Side-chain replacements in a minibinder against BetI_3

The target is the BetI_3 protein from Rhodobacterales, shown as a sequence that may be one domain of it. Its site is a mostly helical surface with adjoining loops, where charged side chains surround small nonpolar patches.

Target sequence: MDGSKPYHHGDLRAALLDAAEAELAESGVEGFSLRKVARRAGVSHAAPAHHFGDANGLLTALAAQGFERLVAMSEAADDPRAGARTRALIYGGAYVAFAVEHTALFRLCFSSGRPDYRDPALRIAADAAFERLAGFVAELDGRPTEWNAEGLRHSYAVWAVTHGLADLLSSGKMHHLSDLPPEARDRMVADLIATSLDAGSGHGPADD

Starting binder, 75 residues: SLADLDLDDPDIRMALKLARYLVAKYLKETGKSSEGAEEQIAVTTKLLARPYRFYKRNNGGNRKAFVKKYKKQFQ

A model of the two together, with the target as the first chain:
Amino acid sequence: MDGSKPYHHGDLRAALLDAAEAELAESGVEGFSLRKVARRAGVSHAAPAHHFGDANGLLTALAAQGFERLVAMSEAADDPRAGARTRALIYGGAYVAFAVEHTALFRLCFSSGRPDYRDPALRIAADAAFERLAGFVAELDGRPTEWNAEGLRHSYAVWAVTHGLADLLSSGKMHHLSDLPPEARDRMVADLIATSLDAGSGHGPADD
Amino acid sequence: SLADLDLDDPDIRMALKLARYLVAKYLKETGKSSEGAEEQIAVTTKLLARPYRFYKRNNGGNRKAFVKKYKKQFQ
């Protein structure tokens, strides 16, 4: 018997990306290599280079998959009949869940210089992730989205709070919060993000 | 691959046309090999379809503005 198992799938690219994610989690960006990915996936040594060019090309594709997973998680949790505030909170919750559940991808997407943001797939996926949040915030504020720094002021405030929570929780820096039961932790996360949503809409302590 | 795209869907056909442009421009500007370009085009097409549908739902279906945005962004 030739000892090879038929690859099931027409989806070698997906298998390589799964192996790459596992390899990234184990080795970090510094130890990442196409050879290790091919070995983990049980495929030809040449297969990763054929699909991705080099290690940075594979990390670029993996980062795009990371942003896509974030958006997919937010869509799965979304209630399209809810108002913009609720939909923004659902997005923020999904963002924090992504960071905690997929920490290696989260760090690749937001904390690495290796992915090439000139790559159309990565740029598109990254933009879609941010613009989904910015769209909800703009709708909450009753304004068309203006794609400049001033028009994105409130979106950036919401993103900074959400990202800070994601980063601190995934790094183990908020143990009083992370030690709560999952539902209580998620509710606290939502409450913290809601402060940033509510403050930017002109609703704050100064109104007292 | 390209063979997996739903070309009966006009949103996919629009995304494919834009993806071909963007991938060709990227490969030219970076000097990267065109080996695997069809796979890269297929992936980019699928990734464009989602934000395009979201954009249409929230911006009155302005396809030209969406295309212009992405062409400008990759200059």

All structures and outcomes are computed rather than measured, so every statement about binding is a prediction from a modelled interface.

The starting binder has three helices. Helix 1 meets the target loop around Asp116 and Asp119, helix 2 runs from target Arg13 past Glu68 to Arg132, and helix 3 lies along the target stretch from Pro120 to Glu131. Each design makes one or two replacements in the baseline, the best binder so far.

Design 1. Against the baseline, Tyr26→Trp with Gln73→Lys is predicted to leave binding about unchanged. In helix 1, Trp26 still lies against target Asp119 and Pro120 but loses the tyrosine's hydrogen bond to Asp116 and its contact with Arg118. In helix 3, Lys73 trades a hydrogen bond to target Asp127 for salt bridges to Asp127 and Glu131 and a backbone hydrogen bond with Arg123. Gains and losses may cancel, and neither replacement is kept.

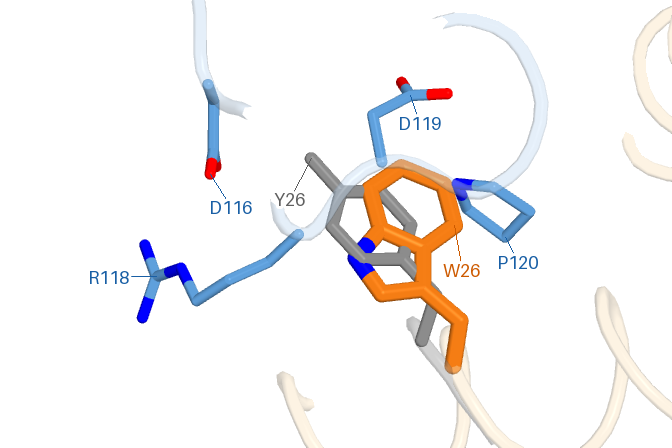
Tyr26→Trp beside target Asp116, Arg118, Asp119 and Pro120, with the old side chain gray, the new one orange and target residues blue. In every panel, a dashed line is a polar contact in that particular model; the text follows the consensus of the predictions, so the two can differ.

Design 2. Predicted binding after Glu39→Pro is worse than that of the baseline. Both side chains touch target Arg13, but proline cannot make the glutamate's hydrogen bond to target His51. It also removes a negative charge near the arginine and may strain binder helix 2. Glu39 stays.

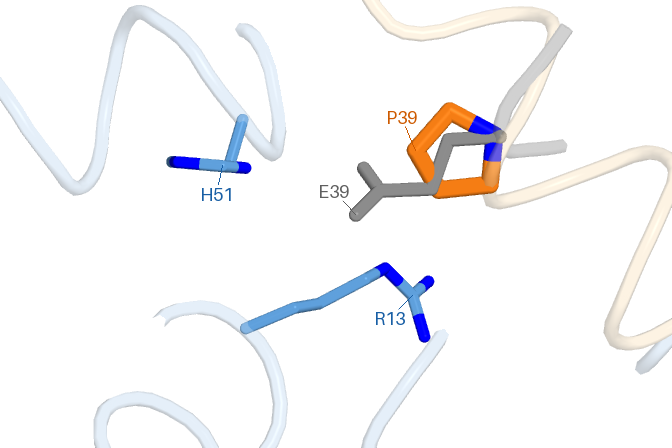
Glu39→Pro with target Arg13 and His51.

Design 3. Versus the baseline, Gly36→Asn with Asn58→Gln is predicted to bind better. Neither original residue has a steady target contact. Asn36, in the loop before helix 2, now hydrogen-bonds to the backbone of target His50 and rests against His51, while the longer Gln58 in helix 2 reaches target Thr145 with a hydrogen bond. Either amide could contribute, and the pair enters the baseline.

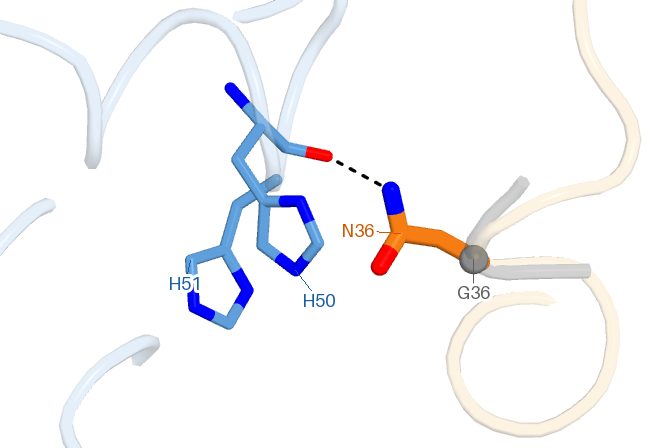
Gly36→Asn with target His50 and His51.

Design 4. Against the baseline, Phe74→Glu in helix 3 is predicted to make little difference. The phenyl ring sits against target Pro120 and Arg123, whereas glutamate finds no steady partner. Binder Asn36 also loses target His51, and binder Gln73 loses target Asp127. The contacts do not explain why these losses are tolerated. Phe74 is retained.

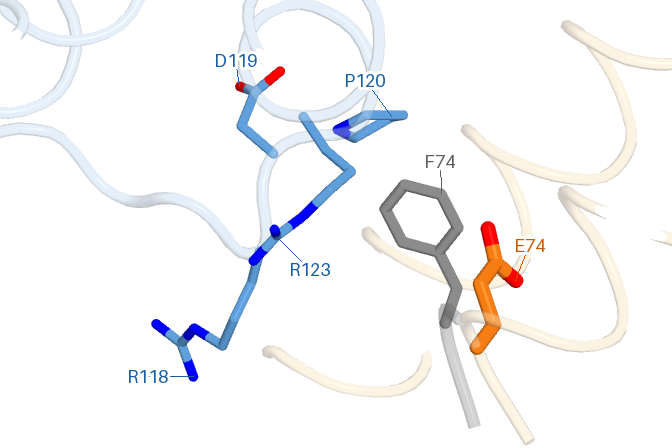
Phe74→Glu with target Arg118, Asp119, Pro120 and Arg123.

Design 5. Modelled binding after Arg50→Tyr is worse than that of the baseline. From helix 2, the arginine forms salt bridges to target Glu68 and Glu75 and lies against Val71. Tyrosine keeps none of these contacts, which suggests that this acidic pair calls for a long, positive side chain. Arg50 stays.

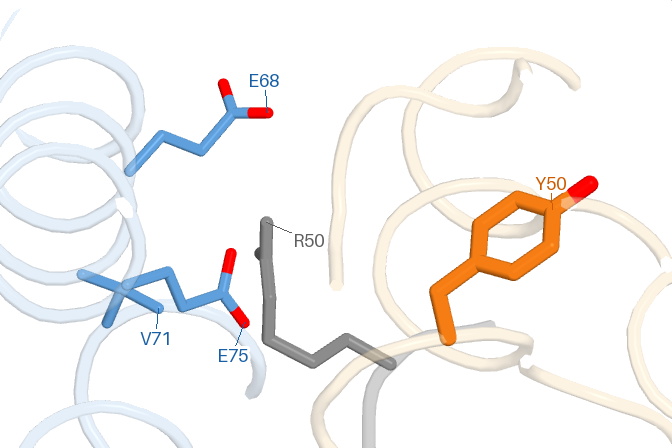
Arg50→Tyr with target Glu68, Val71 and Glu75.

Design 6. Versus the baseline, Asn36→Ser is predicted to bind about equally well. The shorter serine only grazes target His50 and His51 and lacks the hydrogen bond to the His50 backbone. That bond therefore seems dispensable, although the result does not establish which replacement helped in design 3. The baseline keeps Asn36.

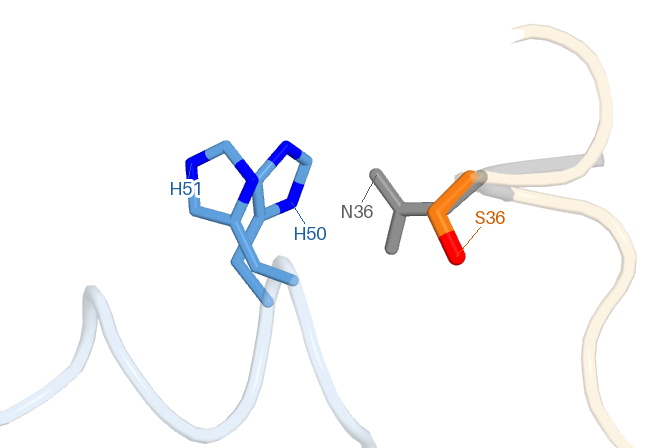
Asn36→Ser with target His50 and His51.

Design 7. Against the baseline, Tyr70→Glu in helix 3 leaves predicted binding about the same. Contact with target Ile124 gives way to a negative charge close to target Glu131. Elsewhere, binder Phe54 and Phe74 gain contacts with target Phe136 and Ile124, respectively, while binder Glu35 and Gln73 lose contacts with target His50 and Asp127. The added packing may offset the repulsion and losses. The replacement is not adopted.

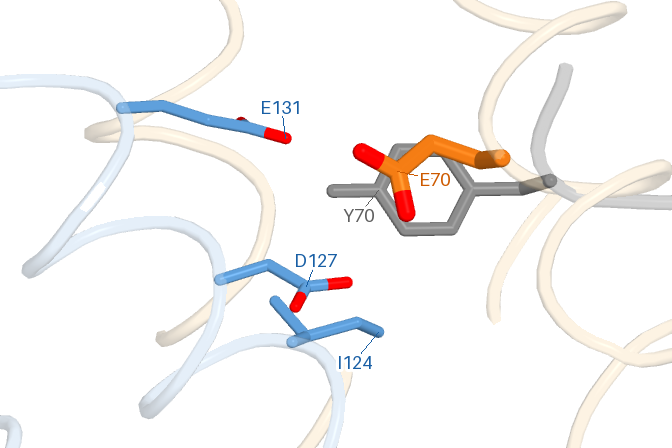
Tyr70→Glu with target Ile124, Asp127 and Glu131.

Design 8. Predicted binding after Lys69→His is on par with that of the baseline. This helix 3 position exchanges a salt bridge to target Glu131 for ring contact with target Trp147, apparently an even trade. Binder Phe74 also gains target Ile124, and binder Gln73 loses its hydrogen bond to target Asp127. The baseline is unchanged.

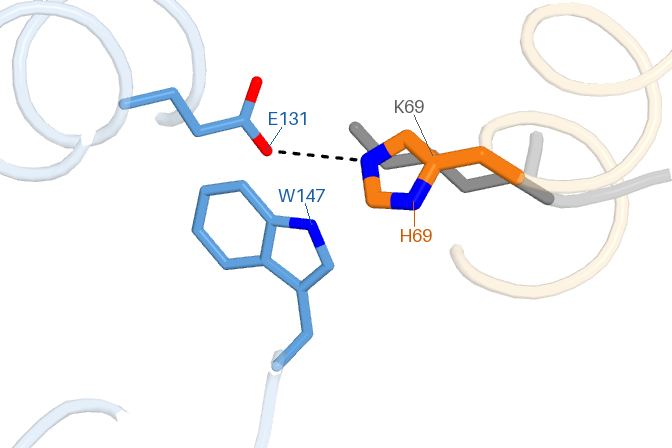
Lys69→His with target Glu131 and Trp147.

Design 9. Versus the baseline, Glu35→Asp is expected to bind about as well. The loop glutamate touches and hydrogen-bonds to target His50, while aspartate, one carbon shorter, makes no steady contact. Binder Asn36 also slips off target His51. These loop contacts appear to contribute little, and Glu35 remains.

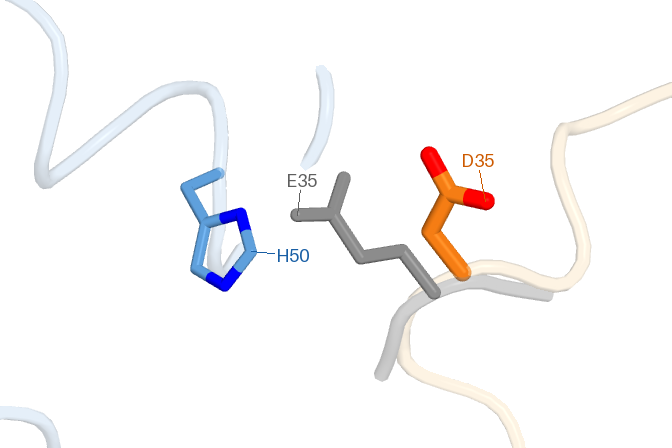
Glu35→Asp with target His50.

Design 10. Against the baseline, Tyr70→Lys is predicted to give a better binder. Lysine gives up the tyrosine's contact with target Ile124 and forms a salt bridge to target Glu131, the residue beside which Glu70 placed a like charge. Binder Phe54 gains target Phe136, binder Lys69 gains target Trp147, and binder Gln73 shifts its hydrogen bond from target Asp127 to Glu131, although binder Asn36 loses target His51. Charge pairing probably helps, together with these adjustments. Lys70 joins the baseline.

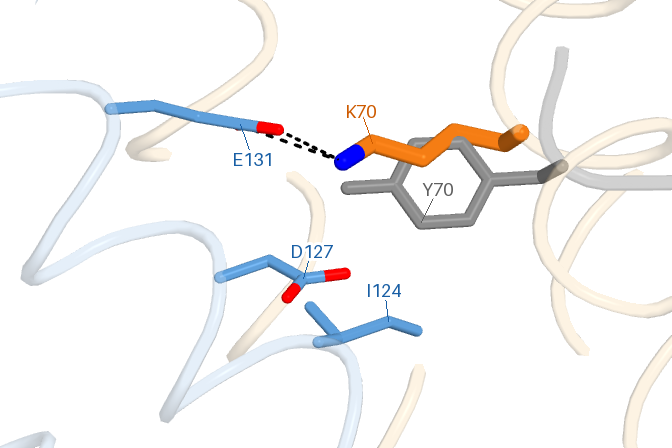
Tyr70→Lys with target Ile124, Asp127 and Glu131.

Design 11. Modelled binding after Arg50→Phe with Phe74→His is far worse than that of the baseline. The binder cannot be placed on the target with confidence, so its new contacts are unknown. Phenylalanine cannot reproduce the salt bridges to target Glu68 and Glu75, and histidine is a more polar partner for target Pro120, Arg123 and Ile124. Designs 4 and 5 make the loss of Arg50 the likelier cause, without isolating it here. Both replacements are discarded.

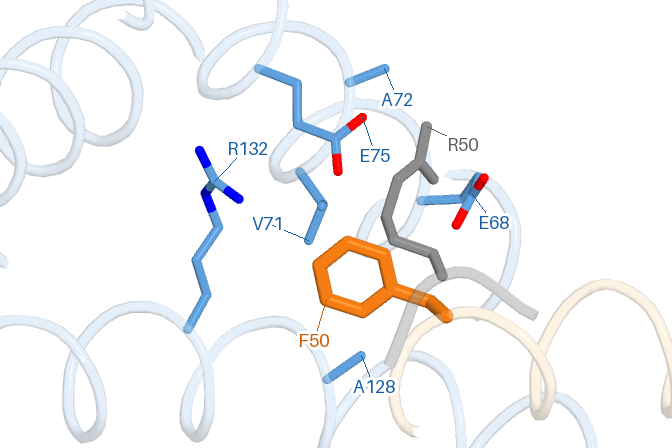
Arg50→Phe, with the variant laid onto the earlier design's pose, near target Glu68, Val71, Ala72 and Glu75.

Design 12. Versus the baseline, Phe74→Trp is predicted to bind worse. The larger ring keeps target Pro120 and Arg123 but leaves Ile124 and touches Arg118 instead. Because glutamate was tolerated here in an earlier baseline, a poor fit of the bulky indole is more plausible than lost packing alone. Phe74 stays.

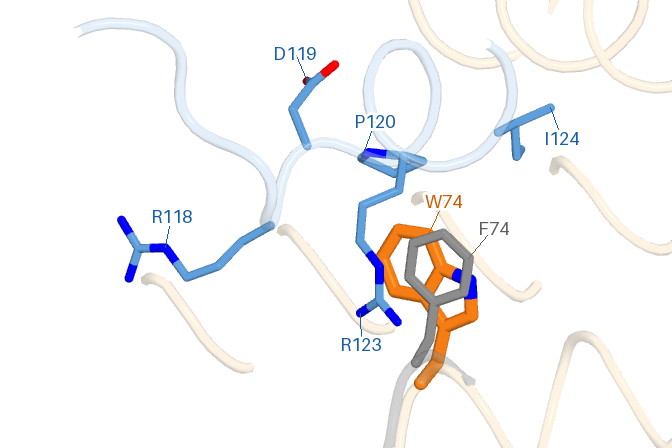
Phe74→Trp with target Arg118, Pro120, Arg123 and Ile124.

Design 13. Against the baseline, Lys69→Phe is predicted to improve binding. The salt bridge to target Glu131 disappears, and the ring lies against both Glu131 and Trp147. Binder Arg57 also comes near the like-charged target Arg87. Phenylalanine may suit the tryptophan better than the more polar histidine of design 8, and binder Lys70 now supplies a salt bridge to Glu131, which it could not then. Phe69 is carried forward.

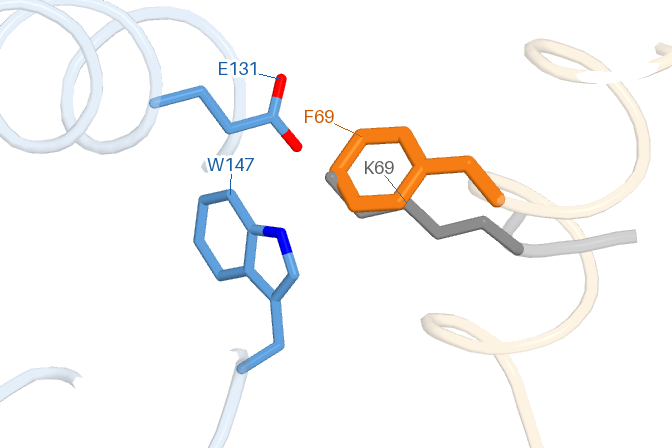
Lys69→Phe with target Glu131 and Trp147.

Design 14. Predicted binding after Lys70→Trp is far worse than that of the baseline. Tryptophan lies against target Ile124 and Asp127, but the salt bridge to Glu131 is lost, as is the hydrogen bond from binder Gln73. Binder Leu47 gains target Ala125 and binder Arg57 moves away from target Arg87, without compensating. With Phe69 in place, Glu131 is left with no polar partner on the binder, a likely source of the penalty. Lys70 stays.

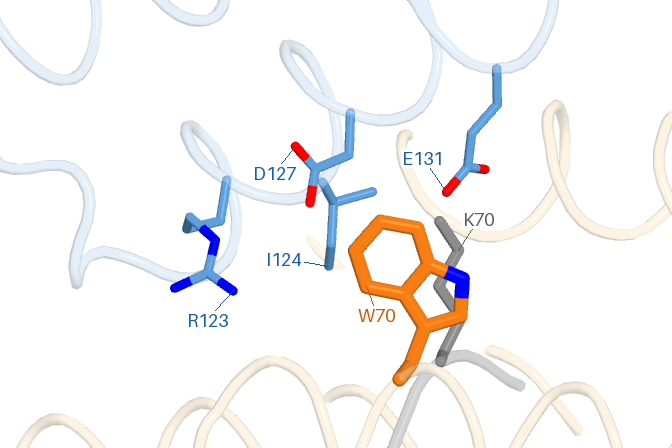
Lys70→Trp with target Arg123, Ile124, Asp127 and Glu131.

Design 15. Versus the baseline, Val23→Glu in helix 1 is predicted to bind far worse. Valine only brushes target Pro120, but glutamate brings a negative charge close to target Asp119. Repulsion probably outweighs the contacts gained elsewhere, which include a salt bridge from binder Lys32 to target Asp116 and a hydrogen bond from binder Asn36 to the target His51 backbone. Val23 is retained.

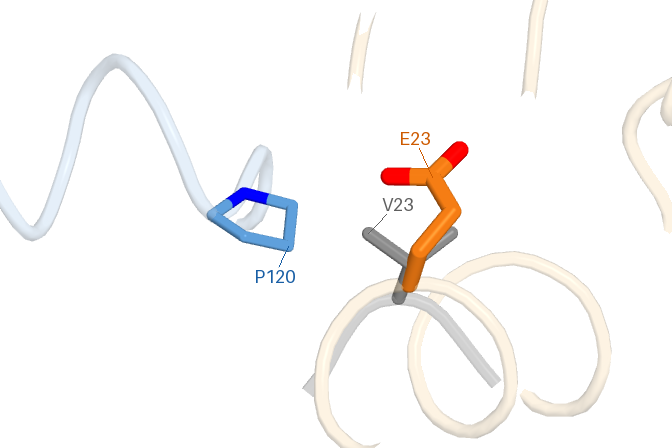
Val23→Glu with target Pro120.

Design 16. Against the baseline, Tyr26→Leu with Glu39→Ala is predicted to give a far poorer binder. Leu26 keeps target Arg118 and Pro120 but loses Asp119 and the hydrogen bond to Asp116. Ala39 scarcely reaches target Arg13 and cannot bond to His51. New contacts from binder Lys32, Thr44 and Leu47 do not compensate. Both lost hydrogen bonds may matter, but their shares cannot be separated, and neither replacement is kept.

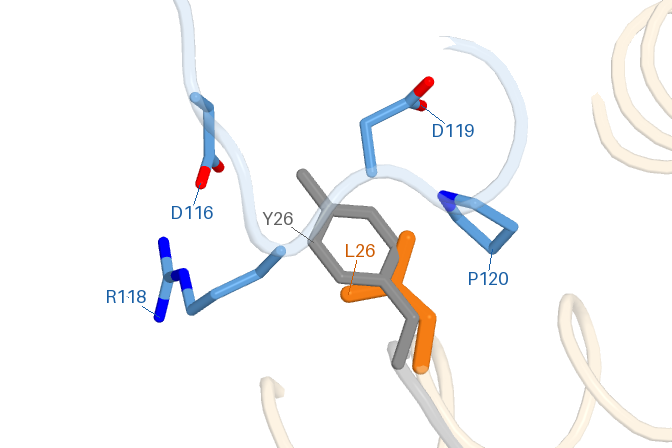
Tyr26→Leu with target Asp116, Arg118, Asp119 and Pro120.

Design 17. Modelled binding after Phe54→Pro with Gln73→Thr is far worse than that of the baseline. Phe54 covers target Glu131, Arg132, Gly135 and Phe136, whereas proline holds no steady contact and may kink helix 2. Thr73 only grazes target Arg123 and Asp127, losing the glutamine's hydrogen bonds with Arg123 and Glu131. Binder Arg50 and Pro51 also lose packing, and the loop contacts rearrange, suggesting a wider shift. Neither replacement can be blamed alone, and both are discarded.

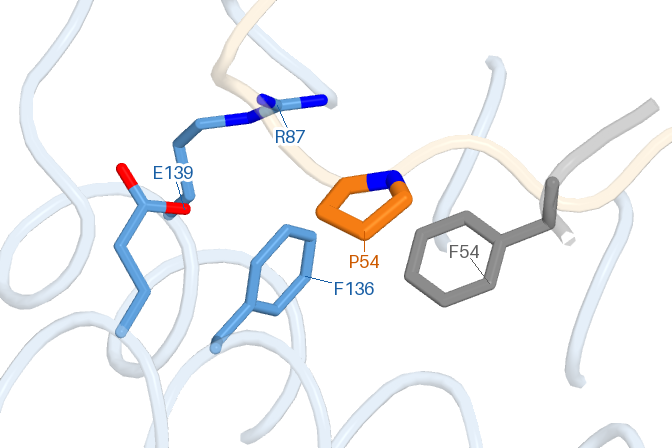
Phe54→Pro, with the old binder laid onto the new pose, near target Arg87, Phe136 and Glu139.

The best binder overall is design 13, which carries Gly36→Asn, Asn58→Gln, Lys69→Phe and Tyr70→Lys. It is predicted to bind far better than the starting binder, with a confidently modelled interface in which binder Gln58 hydrogen-bonds to the backbone of target Gly135.

Final binder: SLADLDLDDPDIRMALKLARYLVAKYLKETGKSSENAEEQIAVTTKLLARPYRFYKRQNGGNRKAFVKFKKKQFQ

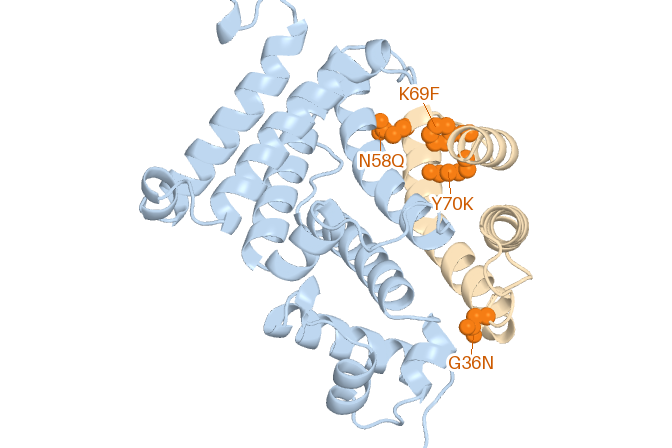
The whole final complex, with the target pale blue, the binder pale orange and side chains that differ from the start as orange spheres.

The predictions favor positive binder side chains at the target's acidic patches: Arg50 between Glu68 and Glu75, and Lys70 against Glu131. With that lysine present, they favor phenylalanine at binder position 69, against target Trp147. They also support keeping binder Glu39 near target Arg13 and His51. Binder Tyr26, Phe54 and Gln73 supply aromatic packing or hydrogen bonds and appear worth keeping, though each is changed only in paired replacements. The amides at binder positions 36 and 58 are favored as a pair, while loop positions 35 and 36 tolerate shorter polar residues.

The predictions disfavor aromatic residues at binder position 50, tryptophan at 70 or 74, and an acid at 23 near target Asp119. Both designs that add proline to helix 2 also fare worse. On this surface, added bulk is not predicted to make up for a lost salt bridge unless, as at target Glu131, another binder residue still pairs with the charge.